Side-chain edits to a minibinder against an MmcQ/YjbR family protein

The binder covered a surface made of two main parts. One was a largely nonpolar patch of aromatic rings and proline near the target's amino terminus, and the other was a loop with exposed backbone groups leading into a helix. An acidic loop lay at the edge. The target was an MmcQ/YjbR family DNA-binding protein from Bacteroidota, and the binder was a helical protein of 78 residues.

Target sequence: MDVFYSPYLNFLRQTVEHLPAVTEKLCFETPAFYVNDKLFARIREDGETLVINTEERDKWIEEDPDTFYITDHYLKSKYMLISLSSVKQVTLKELLTRAWKNRAPKKLLKLFEENNE

Starting binder sequence: RPMTAAELEALFDRLRASDISGELRAQLEALQAEFRAARERVLAEIGLEEGQAAAREIVKEYRERFLRFARENGLDVQ

Computed backbone of the complex, before any changes:
Amino acid sequence: MDVFYSPYLNFLRQTVEHLPAVTEKLCFETPAFYVNDKLFARIREDGETLVINTEERDKWIEEDPDTFYITDHYLKSKYMLISLSSVKQVTLKELLTRAWKNRAPKKLLKLFEENNE
Amino acid sequence: RPMTAAELEALFDRLRASDISGELRAQLEALQAEFRAARERVLAEIGLEEGQAAAREIVKEYRERFLRFARENGLDVQ
């Protein structure tokens, strides 16, 4: 049966549930998280790799290239790959919040920061 | 080089899709479902980092059970 499966999906859903205006829909037939109709994270077909929007991918890849990496497909984009089998929980939560902030409209970001400072 | 969860899923999928009896296919489906449930349980119950380590051990366990199932039923793997 070719139904998508990931043991990390519920964890990811719980992690983003505190972020305002997040919607979940399919992107390339796997679950993806959007704000303002802009993708900020998606799970790849293997159910083990997260694609995430980031402005600091060179830093993360240098610190832990076994967990954080890119492939040629992402070379000219603002996205990074994360191995969900090795990423630390605190780091994953931080990266998801930052990815949401990168894609959130300014008004929504301001409300988020006022309510969570 | 340890087998990843994705590689083990691919082995299950290929053997399930092969020319085997419906009974054997159903048994493989049950074993694959058990594997998935075991990984999901540890990742839900003990936090991400401890769950990651336990899930790796589950992959090792279910790889052995998959190979035993194939051998005991005369099924060709790879």

Nothing here rests on measurement, as all structures and outcomes were predicted. Each design was made from, and compared with, the best one so far, called the baseline.

The first design carried E49D in the binder's third helix. Glu49 lay against target Lys88 and Gln89 and hydrogen bonded to the backbone of the latter. The predicted verdict was improved binding, and E49D entered the baseline. Asp49 made the same contacts, so these did not explain the gain. A shorter side chain may have given up less freedom in holding its carboxylate against the backbone.

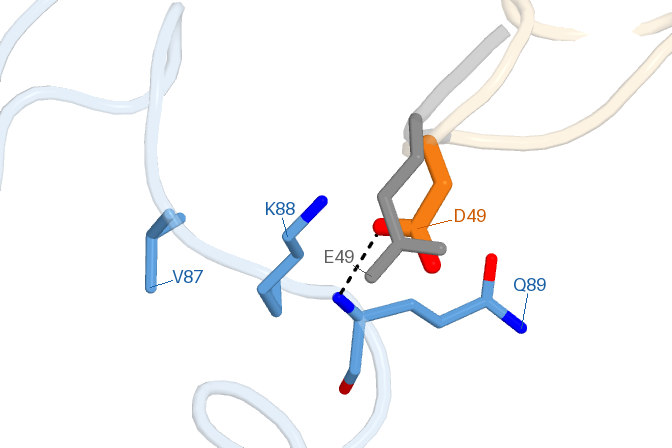
E49D beside target Val87, Lys88 and Gln89, with the old side chain gray, the new one orange and the target residues blue. Dashes in these pictures mark polar contacts in a single prediction; the description keeps to bonds found in a majority of the models.

The edit E40N replaced an acid with a shorter, neutral amide in the second helix, where Glu40 touched target Pro7 and hydrogen bonded to target Asn10. Binding was computed to improve on the baseline, and the edit was kept. Asn40 rested against target Tyr5 and Pro7, although the Asn10 bond was gone, binder Arg36 lost its hold on Tyr5, and binder Asp49 drew away from target Lys88. The compact amide probably suited these rings better than a charge did.

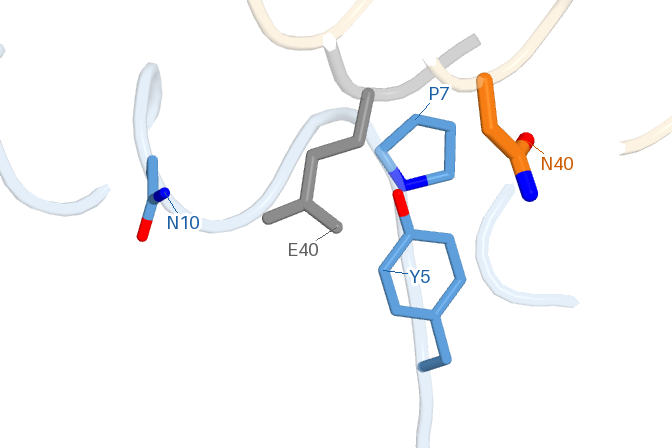
E40N with target Tyr5, Pro7 and Asn10.

One helical turn further along, A44S added a hydroxyl to Ala44, which only grazed target Tyr5 and Pro7. In this design, interaction with the target was predicted to be disfavoured, and alanine stayed. Ser44 formed a hydrogen bond to the backbone of target Pro7, but that bond may not have repaid the cost of stripping water from the hydroxyl and making room for it.

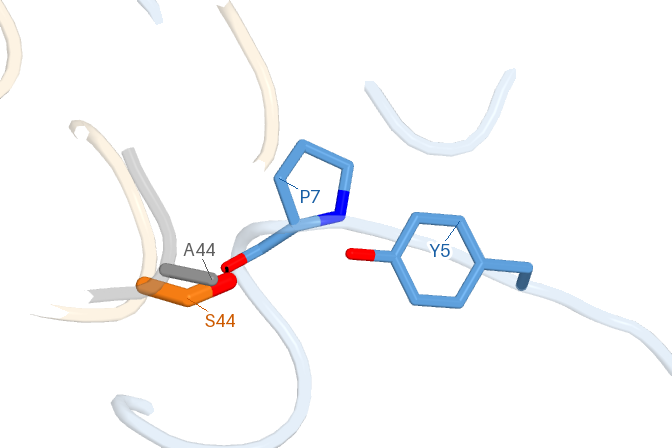
A44S with target Tyr5 and Pro7.

The next design combined R39V and I46L in the second helix. Arg39 hydrogen bonded to target Tyr8 and formed a salt bridge with target Glu48, while Ile46 had no lasting contact with the target. Incorporating the pair raised the predicted affinity, and both joined the baseline. Val39 settled against target Pro7, and Leu46 remained out of contact. Binder Thr4 and Ala6 now met target Glu48, the threonine through a hydrogen bond. Meanwhile binder Asn40 left Pro7, and binder Leu48 lost a backbone hydrogen bond to target Gln89. Removing the long arginine may have let the binder's amino-terminal end approach the acidic loop, but neither edit was tested alone.

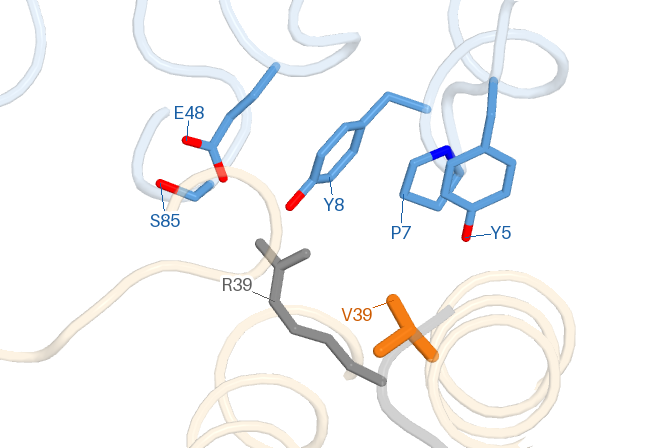
R39V with target Tyr5, Pro7, Tyr8, Glu48 and Ser85.

In the third helix, Q52T shortened a glutamine that hydrogen bonded to the backbone of target Leu84 and Val87 and lay along target Ser85 and Ser86. Applied to the baseline, it yielded a far looser binder in the prediction and was dropped. The design could not be placed reliably on the target. Threonine is also polar, but presumably lacked the reach and the paired donor and acceptor with which glutamine bridged the loop.

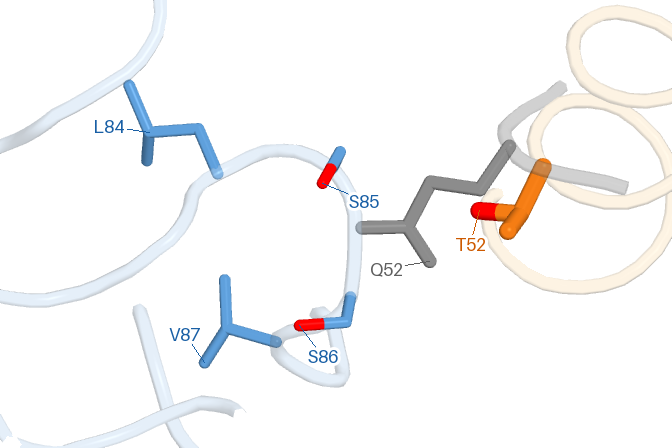
Q52T, laid onto the baseline's pose, with target Leu84, Ser85, Ser86 and Val87.

The edit A44L put a larger nonpolar group in place of Ala44, which had no persistent target contact in this baseline. Binding after the edit was predicted to be reduced, and the baseline stood. Leu44 reached target Asn10 and the third helix gained contacts, but binder Asn40 lost both its hydrogen bond and its packing with target Tyr5. Together with the serine result, this suggested that groups larger than alanine disturbed the seating of the second helix.

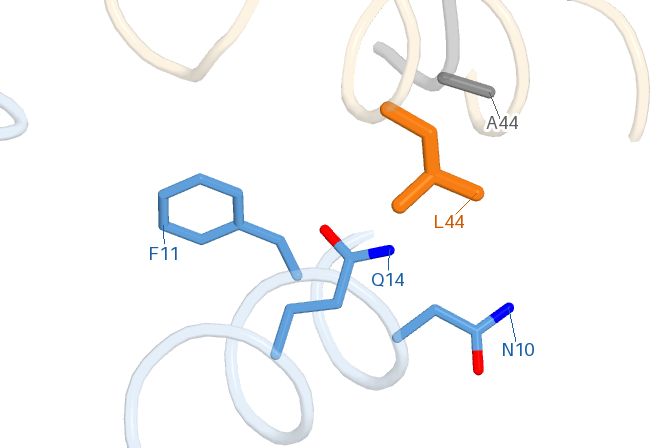
A44L with target Asn10, Phe11 and Gln14.

Another design paired A6R with V39F. Ala6, in the first helix, touched target Glu48, and Val39 touched target Pro7. The computed verdict was greatly reduced binding, so neither edit was kept. No dependable arrangement of the complex emerged. Arginine might seem a natural partner for an acidic loop, but either large side chain could have crowded the interface, and their effects could not be separated.

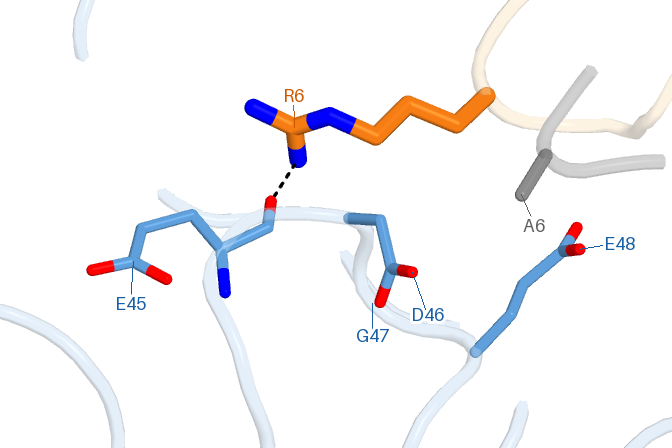
A6R with target Glu45, Asp46, Gly47 and Glu48.

With R36F, an aromatic ring replaced a second-helix arginine that lay against target Tyr5 in the baseline. Predicted binding was much weakened, and arginine was retained. Phe36 still touched Tyr5, and the backbone of binder Ala5 gained a hydrogen bond to target Glu48. However, packing was lost between binder Thr4 and Glu48 and between binder Glu9 and Tyr5. The arginine's charge or flexibility may have helped to position those neighbouring parts of the binder.

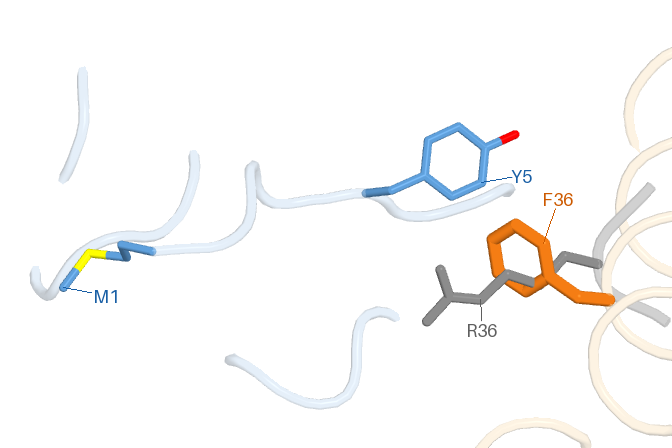
R36F with target Met1 and Tyr5.

The edits A6T and L43V came together, changing the alanine beside target Glu48 and a second-helix leucine that covered target Pro7 and Tyr8. Under this pair, the modelled interaction was strongly disfavoured, and both were set aside. Thr6 spread over target Asp46, Gly47 and Glu48, while Val43 reached only Pro7. Binder Thr4 lost its hydrogen bond to Glu48, though binder Leu48 regained its bond to target Gln89. Poorer cover of Tyr8, disturbance of Thr4, or both could have been responsible.

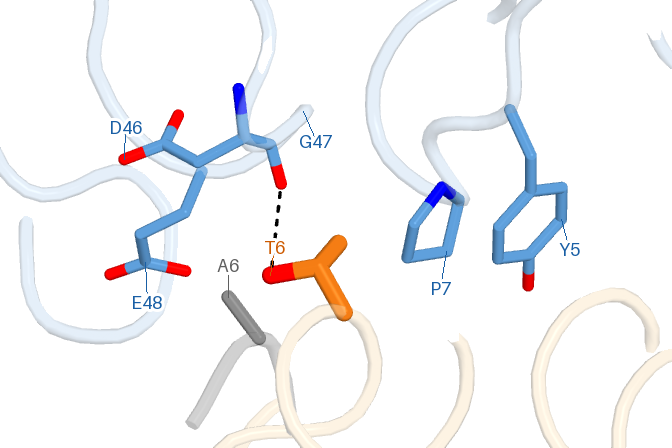
A6T with target Tyr5, Pro7, Asp46, Gly47 and Glu48.

In the first helix, R16M removed the charge of an arginine that merely brushed target Asp2. Incorporating it left the predicted affinity about the same, and the baseline was unchanged. Met16 found no regular partner on the target. Elsewhere, binder Leu48 gained the backbone bond to target Gln89, and binder Asn40 lost its packing against target Tyr5. The glancing contact between opposite charges apparently contributed little.

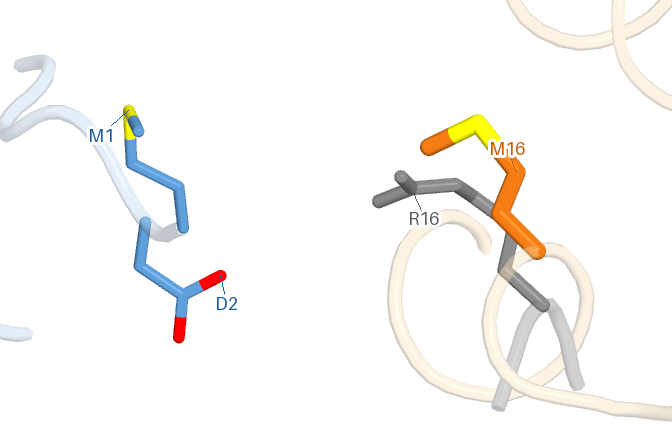
R16M with target Met1 and Asp2.

The edit R16S exchanged the same arginine, on the fringe of target Asp2, for a small polar residue. It yielded a binder computed to be roughly equivalent to the baseline and was not adopted. Ser16 stayed clear of the target, and other contacts were unaltered. Such different side chains faring alike suggested that this position lay outside the working interface.

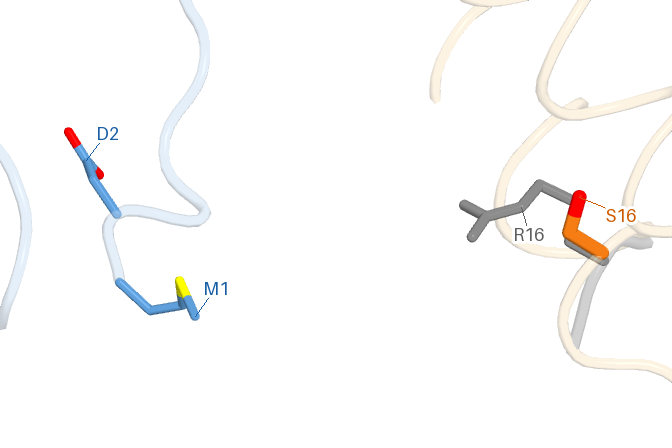
R16S with target Met1 and Asp2.

The L43R design placed a charged side chain where leucine lay across target Pro7 and Tyr8. Binding after this edit was predicted to fall steeply, and leucine stayed. The model gave no trustworthy placement of the binder. A likely cause was the cost of fitting a long, strongly hydrated group against nonpolar rings.

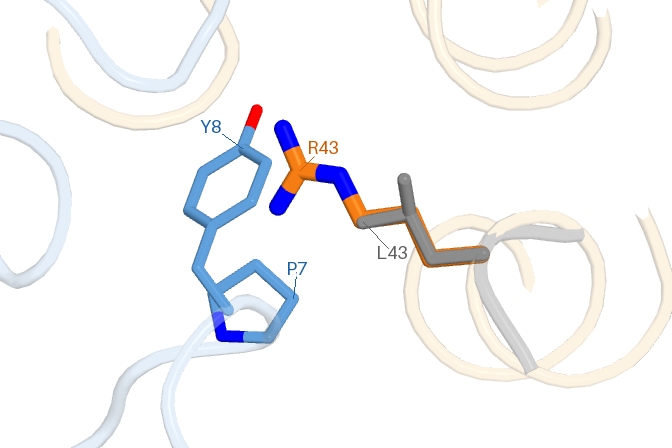
L43R, laid onto the baseline's pose, with target Pro7 and Tyr8.

The edit L43A instead trimmed the leucine over target Pro7 and Tyr8 to a methyl group. The predicted verdict was much poorer binding, and the edit was discarded. Again the bound arrangement was uncertain. Since alanine adds neither charge nor bulk, the result implied that the leucine's nonpolar contact was itself needed.

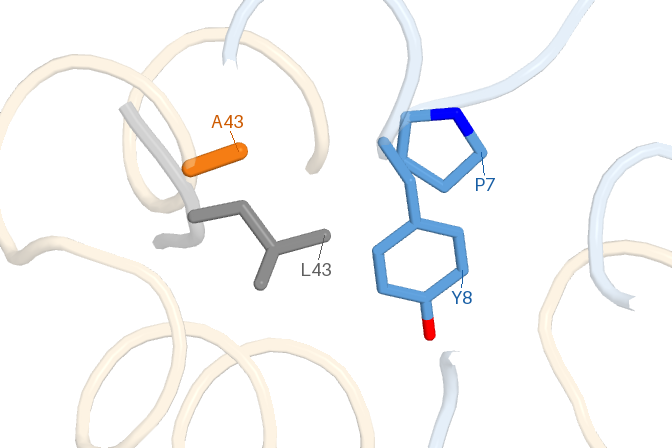
L43A with target Pro7 and Tyr8.

In the third helix, L48V shortened binder Leu48, which nestled among target Tyr8, Phe11 and Gln89. Binding was computed to be far weaker than the baseline's, so leucine was kept. No convincing complex was obtained. Valine is hydrophobic too, but it branches close to the backbone and favours helices less, and it probably could not fill the space where the two parts of the target surface met.

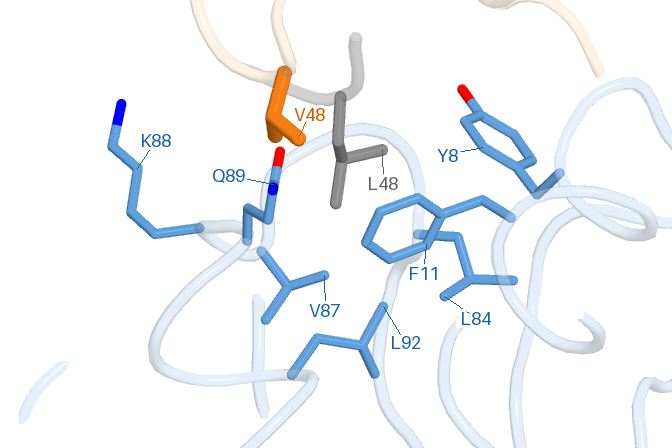
L48V, laid onto the baseline's pose, with target Tyr8, Phe11, Leu84, Val87, Lys88, Gln89 and Leu92.

Next to that leucine, D49A removed the carboxylate of Asp49, which in the baseline touched target Lys88 and Gln89 and hydrogen bonded to the Gln89 backbone. With this edit, interaction was predicted to be heavily disfavoured, and aspartate remained. Ala49 scarcely reached Gln89. Binder Gln52 gained a hydrogen bond to the backbone of target Ser85, but this evidently did not make up for the aspartate's lost bond and packing.

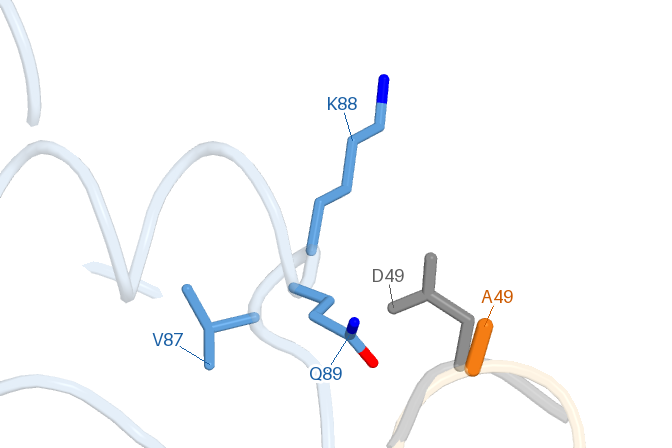
D49A with target Val87, Lys88 and Gln89.

The D49F design offered target Lys88 and Gln89 a broad ring in place of the hydrogen-bonding aspartate. Incorporating it sharply reduced the expected affinity, and it was rejected. The binder's position on the target could not be assigned with confidence. Neither phenylalanine nor alanine has a side chain that can replace the bond to the backbone, whereas both acids made it, which pointed to that bond as the important feature.

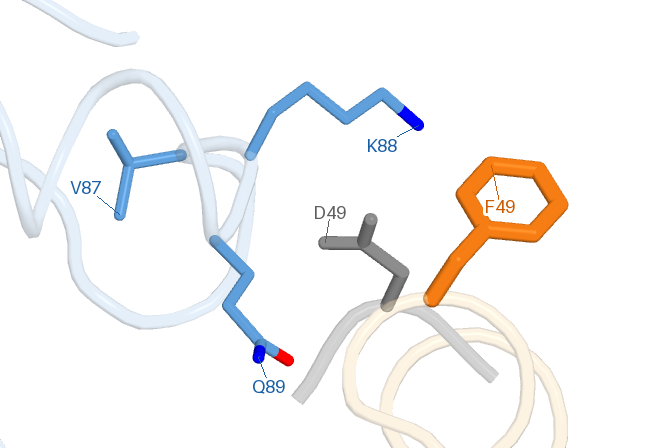
D49F, laid onto the baseline's pose, with target Val87, Lys88 and Gln89.

Two second-helix edits, N40E and L43F, were then combined. Asn40 lay against target Tyr5 and hydrogen bonded to it, while Leu43 covered target Pro7 and Tyr8. Applied together, they yielded a looser predicted binder and were not carried forward. Glu40 kept a hydrogen bond to Tyr5 but not the packing, Phe43 touched both of the leucine's partners, and binder Leu48 regained its backbone bond to target Gln89. The earlier comparison of glutamate with asparagine suggested that position 40 contributed to the loss, leaving the effect of phenylalanine unresolved.

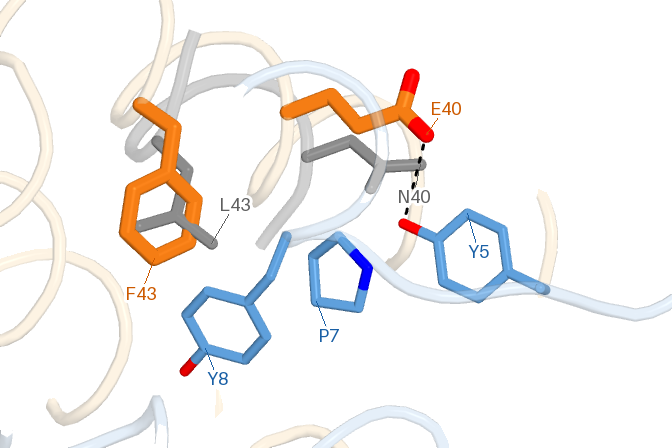
N40E and L43F with target Tyr5, Pro7 and Tyr8.

The edit A6H enlarged the alanine beside target Glu48, this time with no accompanying change. Binding afterwards was predicted to be reduced, and alanine was retained. His6 touched target Asp46 and Glu48, hydrogen bonded to the Asp46 backbone, and bonded through its own backbone to Glu48. Binder Ala5 and Leu48 also gained backbone bonds, but binder Thr4 no longer packed against target Glu48, nor binder Glu9 against target Tyr5. The ring may have shifted the first helix at a cost that the new bonds did not cover.

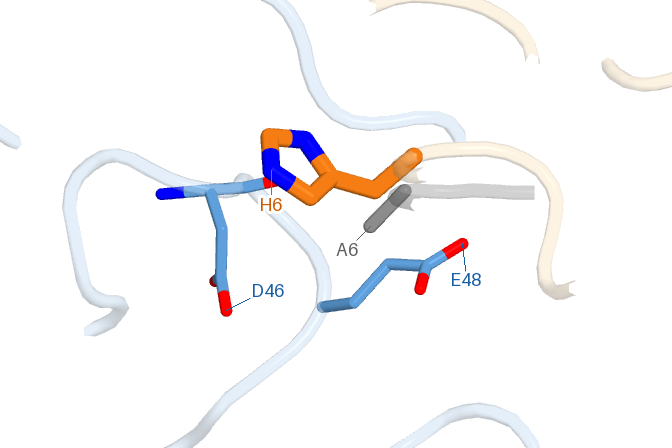
A6H with target Asp46 and Glu48.

The edit V39I added one carbon to the valine resting on target Pro7. The computed verdict was essentially unchanged binding, and valine stayed. Ile39 made no sustained target contact, and binder Glu9 parted from target Tyr5, suggesting that neither lost contact was critical.

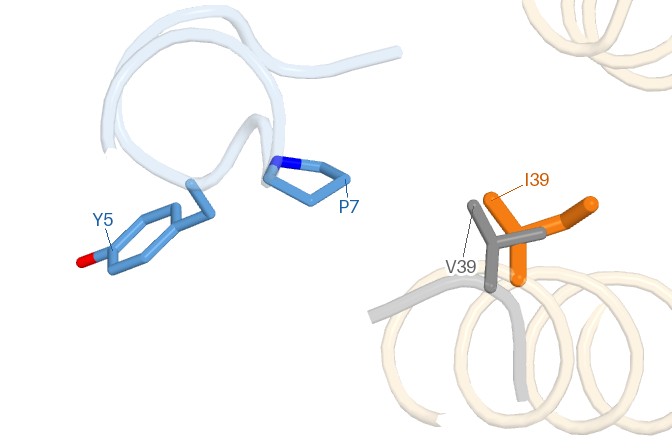
V39I with target Tyr5 and Pro7.

The best design of the series therefore carried R39V, N40 from the edit E40N, I46L and E49D. It ranked far above the start in predicted binding, and its interface was modelled with confidence.

Final binder sequence: RPMTAAELEALFDRLRASDISGELRAQLEALQAEFRAAVNRVLAELGLDEGQAAAREIVKEYRERFLRFARENGLDVQ

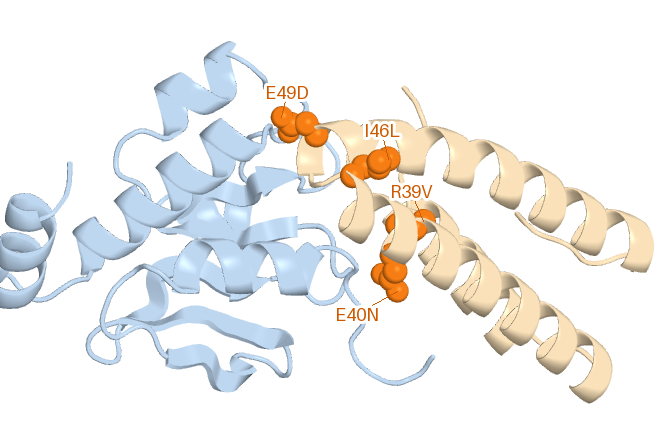
The whole final complex, with the target pale blue, the binder pale orange and the side chains that differ from the start shown as orange spheres.

The predictions favoured a binder with well-fitted nonpolar contacts next to hydrogen bonds to the target's backbone. Leucine suited binder position 43, over target Pro7 and Tyr8, and position 48, against target Tyr8, Phe11 and Gln89. Glutamine at 52 bridged the backbone of target Leu84 and Val87, and an acid at 49, preferably aspartate, engaged that of Gln89. Around target Tyr5, asparagine was preferred to glutamate at binder position 40, and arginine to phenylalanine at 36. Valine or isoleucine served at 39, and position 16 tolerated both replacements tried.

The predictions argued against shortening either leucine or the glutamine, putting a positive charge at 43, or making 49 nonpolar. They also favoured leaving alanine at binder positions 6 and 44, where larger side chains could add contacts with the target and still lower the predicted affinity.